# Side-chain replacements in a nanobody designed against NusG

The target is the transcription termination/antitermination protein NusG of *Thermus thermophilus*: MSIEWYAVHTLVGQEEKAKANLEKRIKAFGLQDKIFQVLIPTEEVVELREGGKKEVVRKKLFPGYLFIQMDLGDEEEPNEAWEVVRGTPGITGFVGAGMRPVPLSPDEVRHILEVSGLLGKKEAPKAQVAFREGDQVRVVSGPFADFTGTVTEINPERGKVKVMVTIFGRETPVELDFSQVVKA

The starting binder is a nanobody (VHH): EVQLVESGGGLVQPGRSLTLSCAASGFTIITAILGWYRQAPGKQRELVAAIRDDDTHYADSVKGRFTISRDNAKNSIYLQMNSLRPEDTALYYCAASEKVYGIRNYYWGQGTQVTVSS

Computed backbone of the complex, before any changes:
């Protein structure tokens, strides 16, 4: 049993329809023991309305994506669950669409579940310092320019900072110079 | 259909060299972010090298030994691995990321095994 989380592409704006279509197909094909959750990650954002009134709205974190918890088995070849997902109206394919989809790492799964509110986590504001563990930073040079990430380690003696950046759909630790990052 | 196909892996002795290739199809690599990851048994997949245009990044464990490059005309990515060590033994994956109509897509290859042992 290889229950993992996988990302699939959808057309932007069609995420809910694709999810509904997939859920119907899961029932129709009797795959409830293979496909367990279909998630559209959203975050709550406070927006100011005219007149100064604040309103909480839900925004999609990954437009054009669904995340599916499913058992693809140990075989390298596609199975019925994979085929049903691929054939669902509104789904254009799995991320990593070679011979086998690439599952999300445990950290990627935790992140998506936390920001979607499924783990019940909260975030507290952080005090302002140059860099400290947990800071959100933006990469300003190198191949990862314009990406954001979280500081996981600081080495002042070497002038290096380790940043967890989502690259290629995966959280990836990268070691960068202090000059390559700014606080986001 | 987008594909990334790795080749060039194999069994080699410590101190020797290998060149990995990754042929891309279904998209152009010219404006993409391209990378190589590796996964040793029992370990998490880790970034080895990345390239975007002329900018490169390397993991500390491979700096000075590995070189990532690209050939836009062949739509291919390469990893030159010199001075190989047993610790470099892993399944090596080619990866790409591109932005299409404001959406960042991610692509992965199947991996090619590199085994470094005496």
């Amino acid at each position: 049993m290889s229950i993992e989380w996988y990302a699939v592409h959808t057309l932007v704006g069609q995420e809910e329809k694709a999810k509904a279509n997939l859920e119907k197909r899961i029932k129709a094909f009797g795959l409830q023991d293979k496909i367990f959750q279909v998630l559209i990650p959203t975050e709550e954002v406070v927006e100011l309305r005219e007149g100064g009134k604040k309103e909480v709205v839900r925004k999609k974190l990954f437009p054009g994506y669904l995340f599916i918890q499913m058992d693809l088995g140990d075989e390298e070849e596609p199975n019925e669950a994979w085929e049903v997902v691929r054939g669902t109206p509104g789904i254009t394919g799995f991320v990593g669409a070679g011979m086998r989809p690439v599952p999300l790492s445990p950290d990627e799964v935790r992140h998506i579940l936390e920001v979607s509110g499924l783990l019940g986590k909260k975030e507290a504001p952080k005090a302002q310092v140059a860099f400290r563990e947990g800071d959100q930073v933006r990469v300003v040079s190198g191949p990862f320019a314009d990406f954001t990430g979280t500081v996981t380690e600081i080495n002042p003696e070497r002038g290096k900072v380790k940043v967890m950046v989502t690259i290629f759909g995966r959280e990836t630790p990268v070691e960068l110079d202090f000059s390559q990052v700014v606080k986001a | 259909e987008v594909q990334l196909v790795e080749s060039g892996g194999g069994l080699v002795q410590p101190g020797r060299s290998l060149t990995l290739s990754c042929a891309a199809s279904g998209f152009t690599i010219i404006t993409a972010i391209l990378g190589w990851y590796r996964q040793a048994p029992g370990k998490q997949r880790e970034l080895v090298a990345a390239i975007r245009d002329d900018d490169t990044h390397y993991a500390d464990s491979v700096k000075g030994r590995f070189t990532i490059s690209r050939d836009n005309a062949k739509n291919s990515i390469y990893l030159q691995m010199n001075s190989l060590r047993p610790e470099d033994t892993a399944l090596y994956y080619c990866a790409a990321s591109e932005k299409v109509y404001g959406i960042r897509n991610y692509y992965w290859g199947q991996g090619t095994q590199v085994t470094v042992s005496s």

The site centres on two hydrophobic features of the target: P143, F144 and F147, and a loop bearing F168. The binder's CDR2 covers P143 and F144, while its I33, Y37, A95, S97, Y106 and W108 gather around F168. Numbering is sequential along each chain and follows no antibody scheme. All structures and binding effects described here are computed, not measured.

## 1. R52K/D55N/H57Y

The first mutant alters CDR2. Binder R52 touches target P143 and hydrogen-bonds to the backbones of P143 and A145, D55 rests on G142 and P143, and H57 meets P143 and F144.

The mutant is expected to be a stronger binder and becomes the running best. In a shifted pose, K52 and N55 keep their predecessors' packing, although the arginine's hydrogen bonds are lost. Y57 additionally reaches target V174 and hydrogen-bonds to the E175 backbone. Tyrosine's longer reach may explain the gain, but its contribution is not isolated.

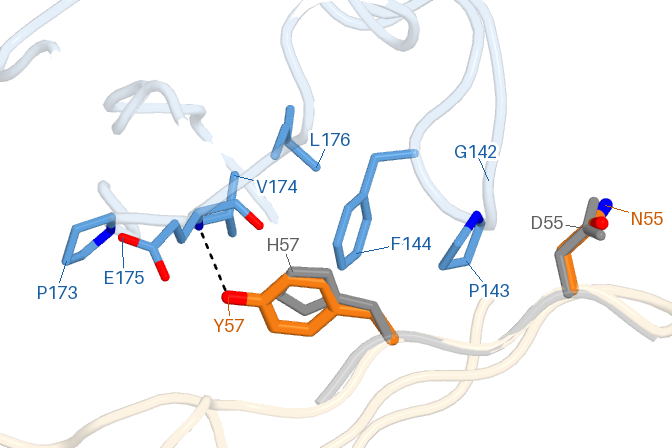
H57Y and D55N near target G142–F144 and P173–L176, with old side chains gray, new ones orange and target residues blue. Throughout, dashed lines are the polar contacts of just the one model drawn; the text counts only contacts that most of the models share.

## 2. G35L

Binder G35, in CDR1, only grazes target F168. Leucine here is predicted to destabilize the complex greatly, and no reliable binding pose emerges. Having no side chain, glycine probably leaves room that the phenylalanine ring needs.

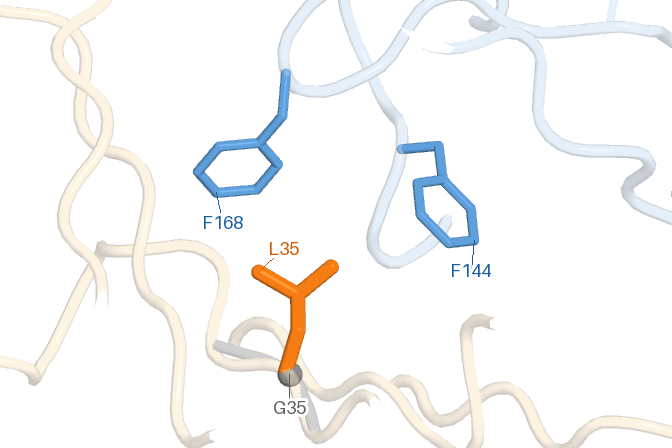
G35L near target F144 and F168, with the old binder superimposed on the new pose.

## 3. I33L/I51R/Y57M

Binder I33 lies against target F147 and F168, I51 brushes P143, and Y57 bridges P143 and F144 to V174 and E175.

The predicted effect is strongly negative, and the binder cannot be placed with confidence. Methionine cannot reproduce the tyrosine's hydrogen bond, and arginine may disturb a position that usually faces the nanobody core, but neither can be singled out.

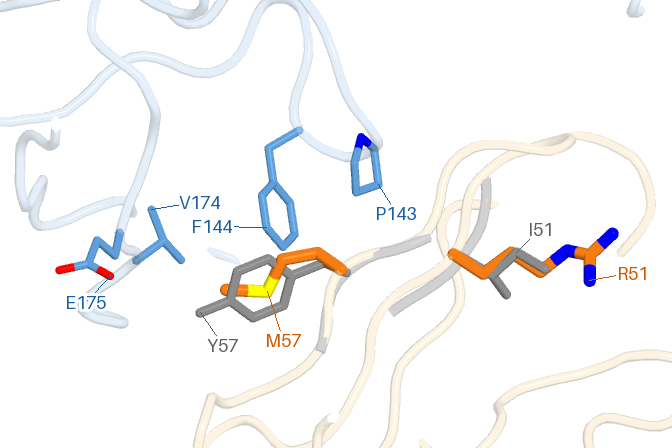
Y57M and I51R near target P143, F144, V174 and E175, with the old binder overlaid on the new pose.

## 4. I33Y/K52W/Y57I/Y106E

In the running best, I33 contacts target F147 and F168, K52 contacts P143, Y57 extends from P143 to E175, and Y106 covers F168 and G169.

This mutant is expected to bind more weakly. The pose moves, placing Y33 against target F144, I167 and F168, and W52 against P143, F144 and V174. I57 only skims T172 and P173, and E106 retains F168 alone. Contacts appear elsewhere, including hydrogen bonds to target R170, but binder Y37 loses its hold on T172. The new aromatic groups may gain their packing by displacing a better arrangement.

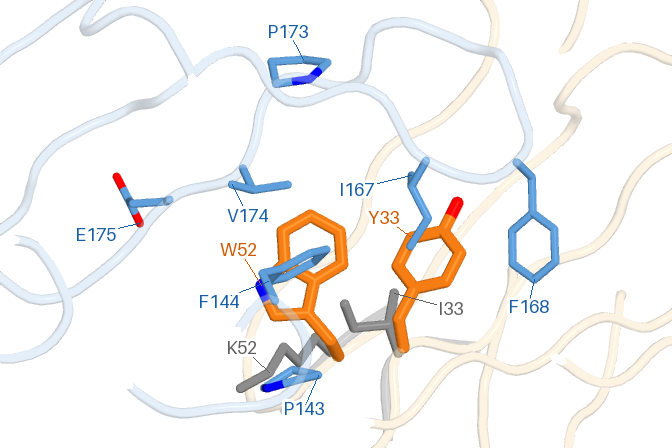
I33Y and K52W near target P143, F144, I167, F168 and V174, with the old binder overlaid on the new pose.

## 5. Y106K

Binder Y106, in CDR3, rests on target F168 and G169. Replacing it with lysine is predicted to destabilize the complex. K106 touches the same residues, so the contacts do not explain the loss. A long, positively charged side chain may be poorly suited to a loop adjoining target R170.

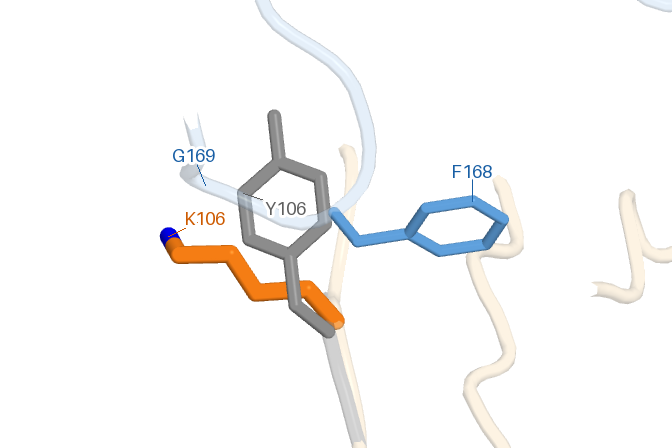
Y106K beside target F168 and G169.

## 6. A96W

Binder A96 makes only glancing contact with target F168. With tryptophan, the predicted effect is severely negative, and no dependable pose is found. The indole is probably too bulky for the base of CDR3, where the neighbouring A95 and S97 both meet F168.

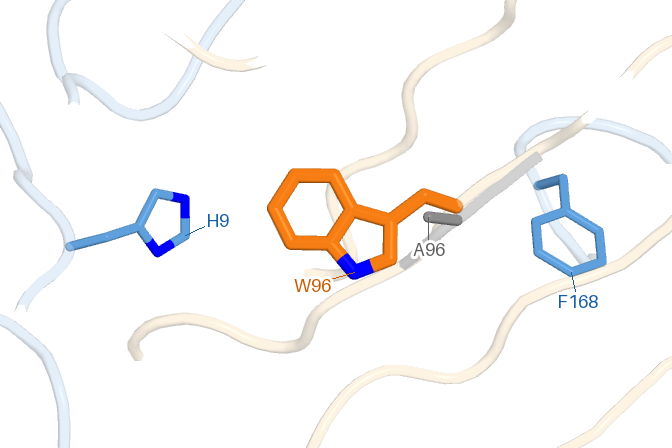
A96W near target H9 and F168, with the old binder superimposed on the new pose.

## 7. I30S/I33V/N55D/Y57H

Binder I30 has no persistent target contact. I33 meets F147 and F168, N55 meets G142 and P143, and Y57 supplements its packing with the hydrogen bond to E175.

A weaker binder is expected. V33 adds target F144, binder Y106 adds I167, and D55 and H57 preserve the earlier packing. H57 lacks the bond to E175, however, which is a plausible cause among several simultaneous changes.

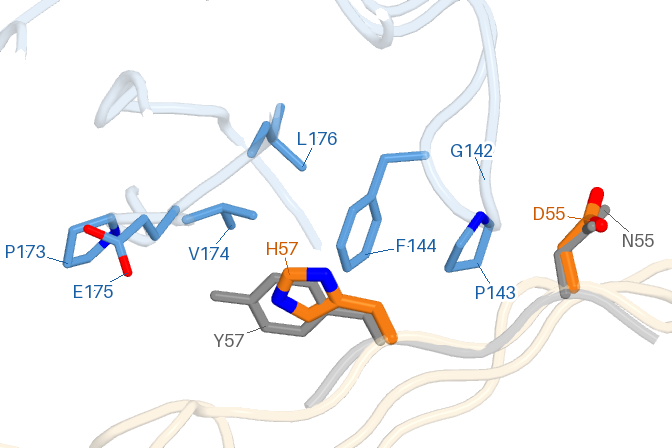
Y57H and N55D near target G142–F144 and P173–L176.

## 8. G35M

This replacement returns to binder G35, at the edge of target F168. Methionine is predicted to destabilize the complex severely, leaving the pose uncertain. Since a flexible, unbranched side chain fails as leucine does, the likely problem is volume more than shape.

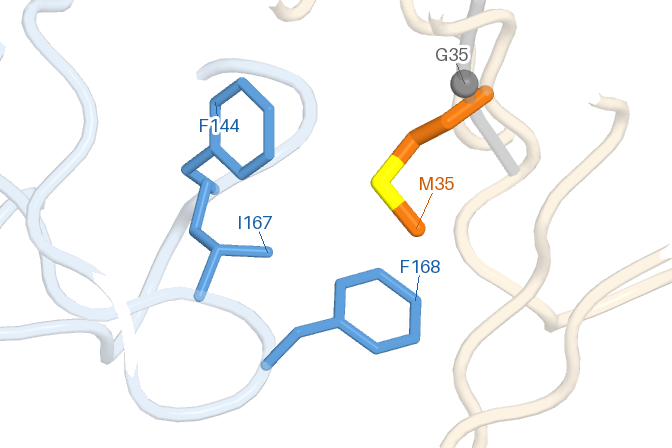
G35M near target F144, I167 and F168.

## 9. Y106N

Binder Y106, lying over target F168 and G169, now becomes asparagine. The predicted effect is positive, and the mutant becomes the running best. N106 keeps both contacts, while binder Y37 gains packing against target R170. A short polar side chain may let this loop settle against the framework more readily than tyrosine or lysine does.

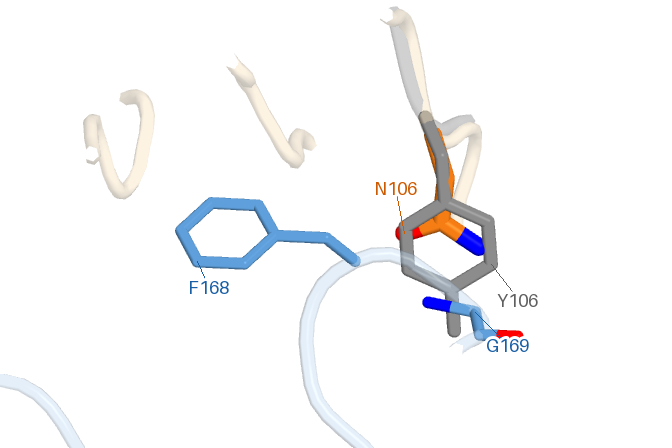
Y106N beside target F168 and G169.

## 10. I29V/I30S/T31G/I103T

Binder I29, I30 and T31 in CDR1, and I103 in CDR3, make no lasting contact with the target. Together, the replacements are predicted to stabilize the complex slightly, and all are carried forward. The smaller residues do not engage the target either, so contacts offer no explanation, although loop conformation could be involved.

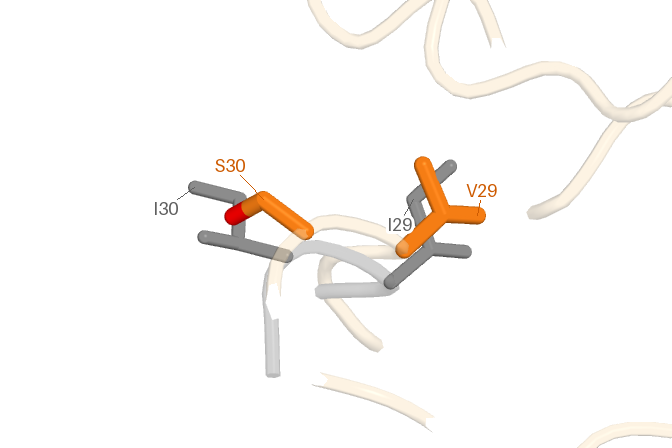
I29V and I30S, with no target residue close enough to be drawn.

## 11. Y101R

Binder Y101, in CDR3, has no consistent partner on the target. The arginine mutant is expected to be a slightly stronger binder and becomes the running best. R101 also finds no steady partner, leaving the small gain unexplained.

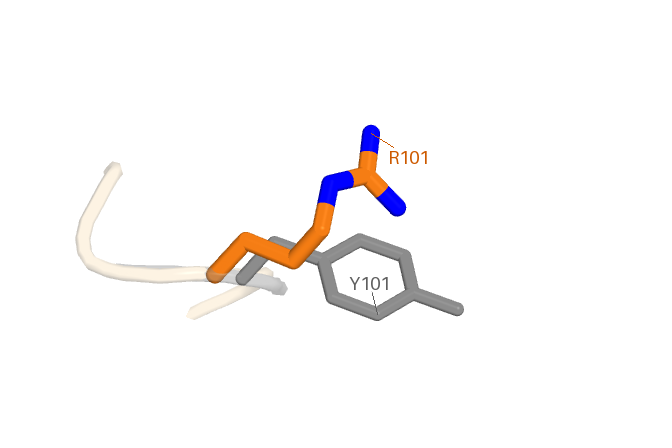
Y101R, with no target residue near enough to show.

## 12. G35F/A95M/A96Y/N106W

In the running best, A95 and N106 lie against target F168, while G35 and A96 touch it lightly. Enlarging all four has a strongly negative predicted effect. No credible pose remains, probably because the space for F168 is filled, in keeping with the single replacements at 35 and 96.

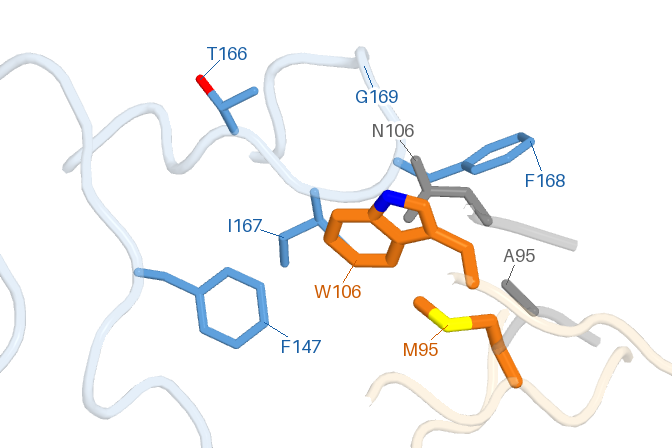
N106W and A95M near target F147 and T166–G169.

## 13. I33V/K52R/N55D/Y57H

This mutant shortens binder I33, which touches target F147 and F168. It also restores the starting CDR2 in place of K52, N55 and Y57, which cover P143 and its neighbours and reach V174 and E175.

The combination is predicted to destabilize the complex. V33 adds target F144, and R52 regains its hydrogen bond to the A145 backbone. However, H57 loses V174 and E175, and binder Y37 and L47 lose R170 and F144, respectively. As with mutant 7, the result suggests a preference for tyrosine at 57, though both mutants also carry I33V and N55D.

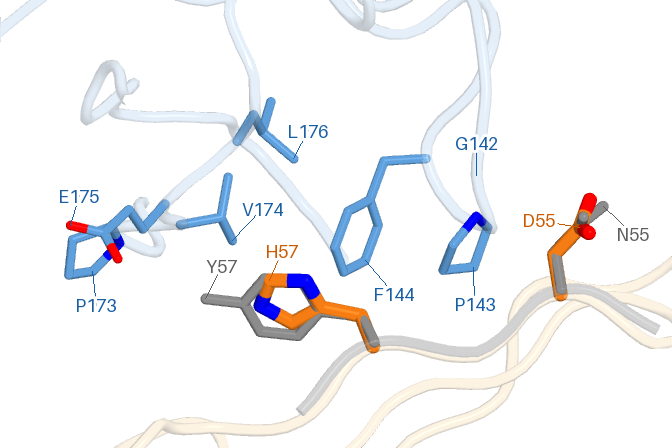
Y57H and N55D beside target G142–F144 and P173–L176.

## 14. L34F/T56S/A95W/S97Y

Binder A95 and S97 sit against target F168, L34 grazes it, and T56 grazes P143. A far weaker binder is expected, with no trustworthy pose. Aromatic groups at 95 and 97 probably exclude F168, although the other replacements may contribute.

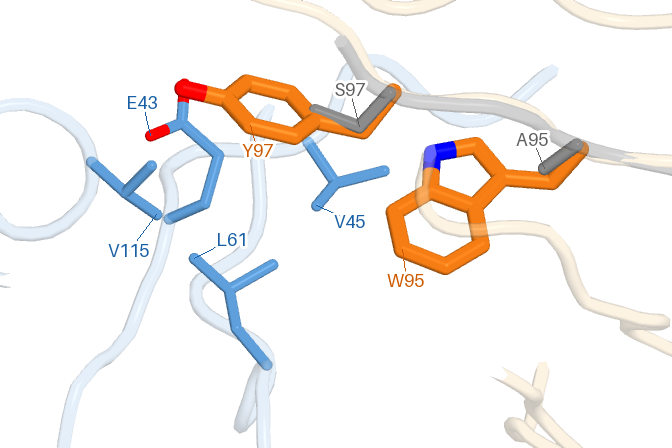
S97Y and A95W near target E43, V45, L61 and V115, with the old binder overlaid on the new pose.

## 15. S30R/K52R/D54E/N106D

Binder S30 and D54 have no regular target contact, whereas K52 touches P143 and N106 touches F168.

The predicted effect is roughly neutral, and the running best is retained. R52 and D106 keep the packing and add hydrogen bonds to the backbones of target A145 and G169, respectively. E54 brushes target K27, and R30 stays free. The cost of stripping water from charged groups may offset the new bonds.

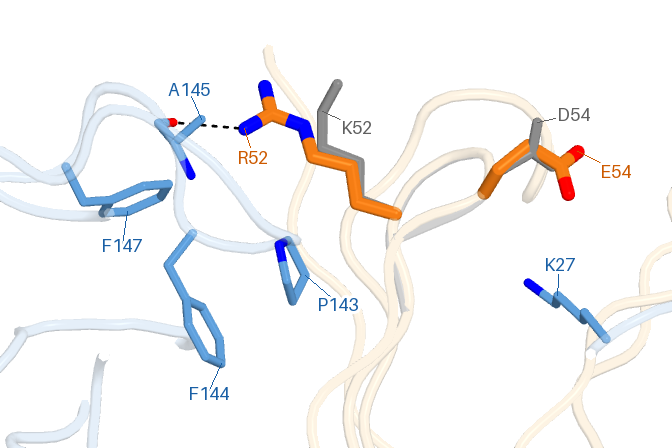
K52R and D54E near target K27, P143–A145 and F147, with the old binder superimposed on the new pose.

## The resulting design and the target's preferences

The best design overall is mutant 11, which carries I29V/I30S/T31G/R52K/D55N/H57Y/Y101R/I103T/Y106N. Its interface is modelled with confidence, and it is predicted to be a far stronger binder than the start.

Its sequence is: EVQLVESGGGLVQPGRSLTLSCAASGFTVSGAILGWYRQAPGKQRELVAAIKDDNTYYADSVKGRFTISRDNAKNSIYLQMNSLRPEDTALYYCAASEKVRGTRNNYWGQGTQVTVSS

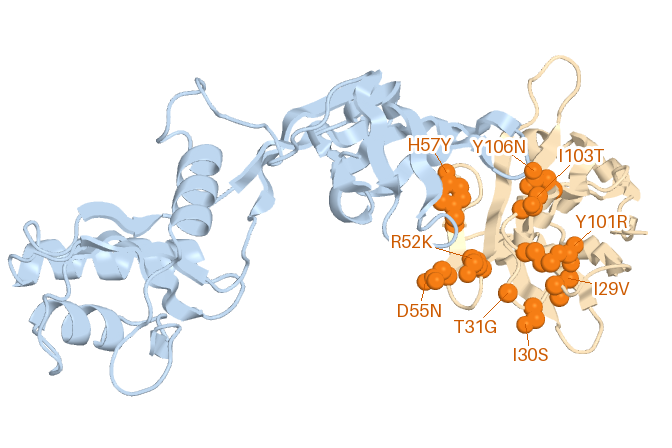
The final complex, with the target pale blue, the binder pale orange and side chains that differ from the start as orange spheres.

Above all, the predictions favor leaving room for target F168. Binder I33, Y37 and W108 supply hydrophobic walls, while G35, A95, A96 and S97 remain small. The case against bulk is direct at 35 and 96, but rests on combined replacements at 95 and 97. At 106, short, polar asparagine is preferred to tyrosine or lysine.

Around target P143 and F144, the favored CDR2 combines K52 and N55 with Y57, an aromatic residue able to reach V174 and hydrogen-bond to the E175 backbone. Binder L47 and A50 against F144, the Y37 hydrogen bond to T172 and the D60 salt bridge to R158 are retained, though no replacement tests them. Loop replacements away from the interface bring only slight predicted gains, and extra hydrogen bonds do not assure any. The main thing to avoid is a large side chain where a small one makes space for F168.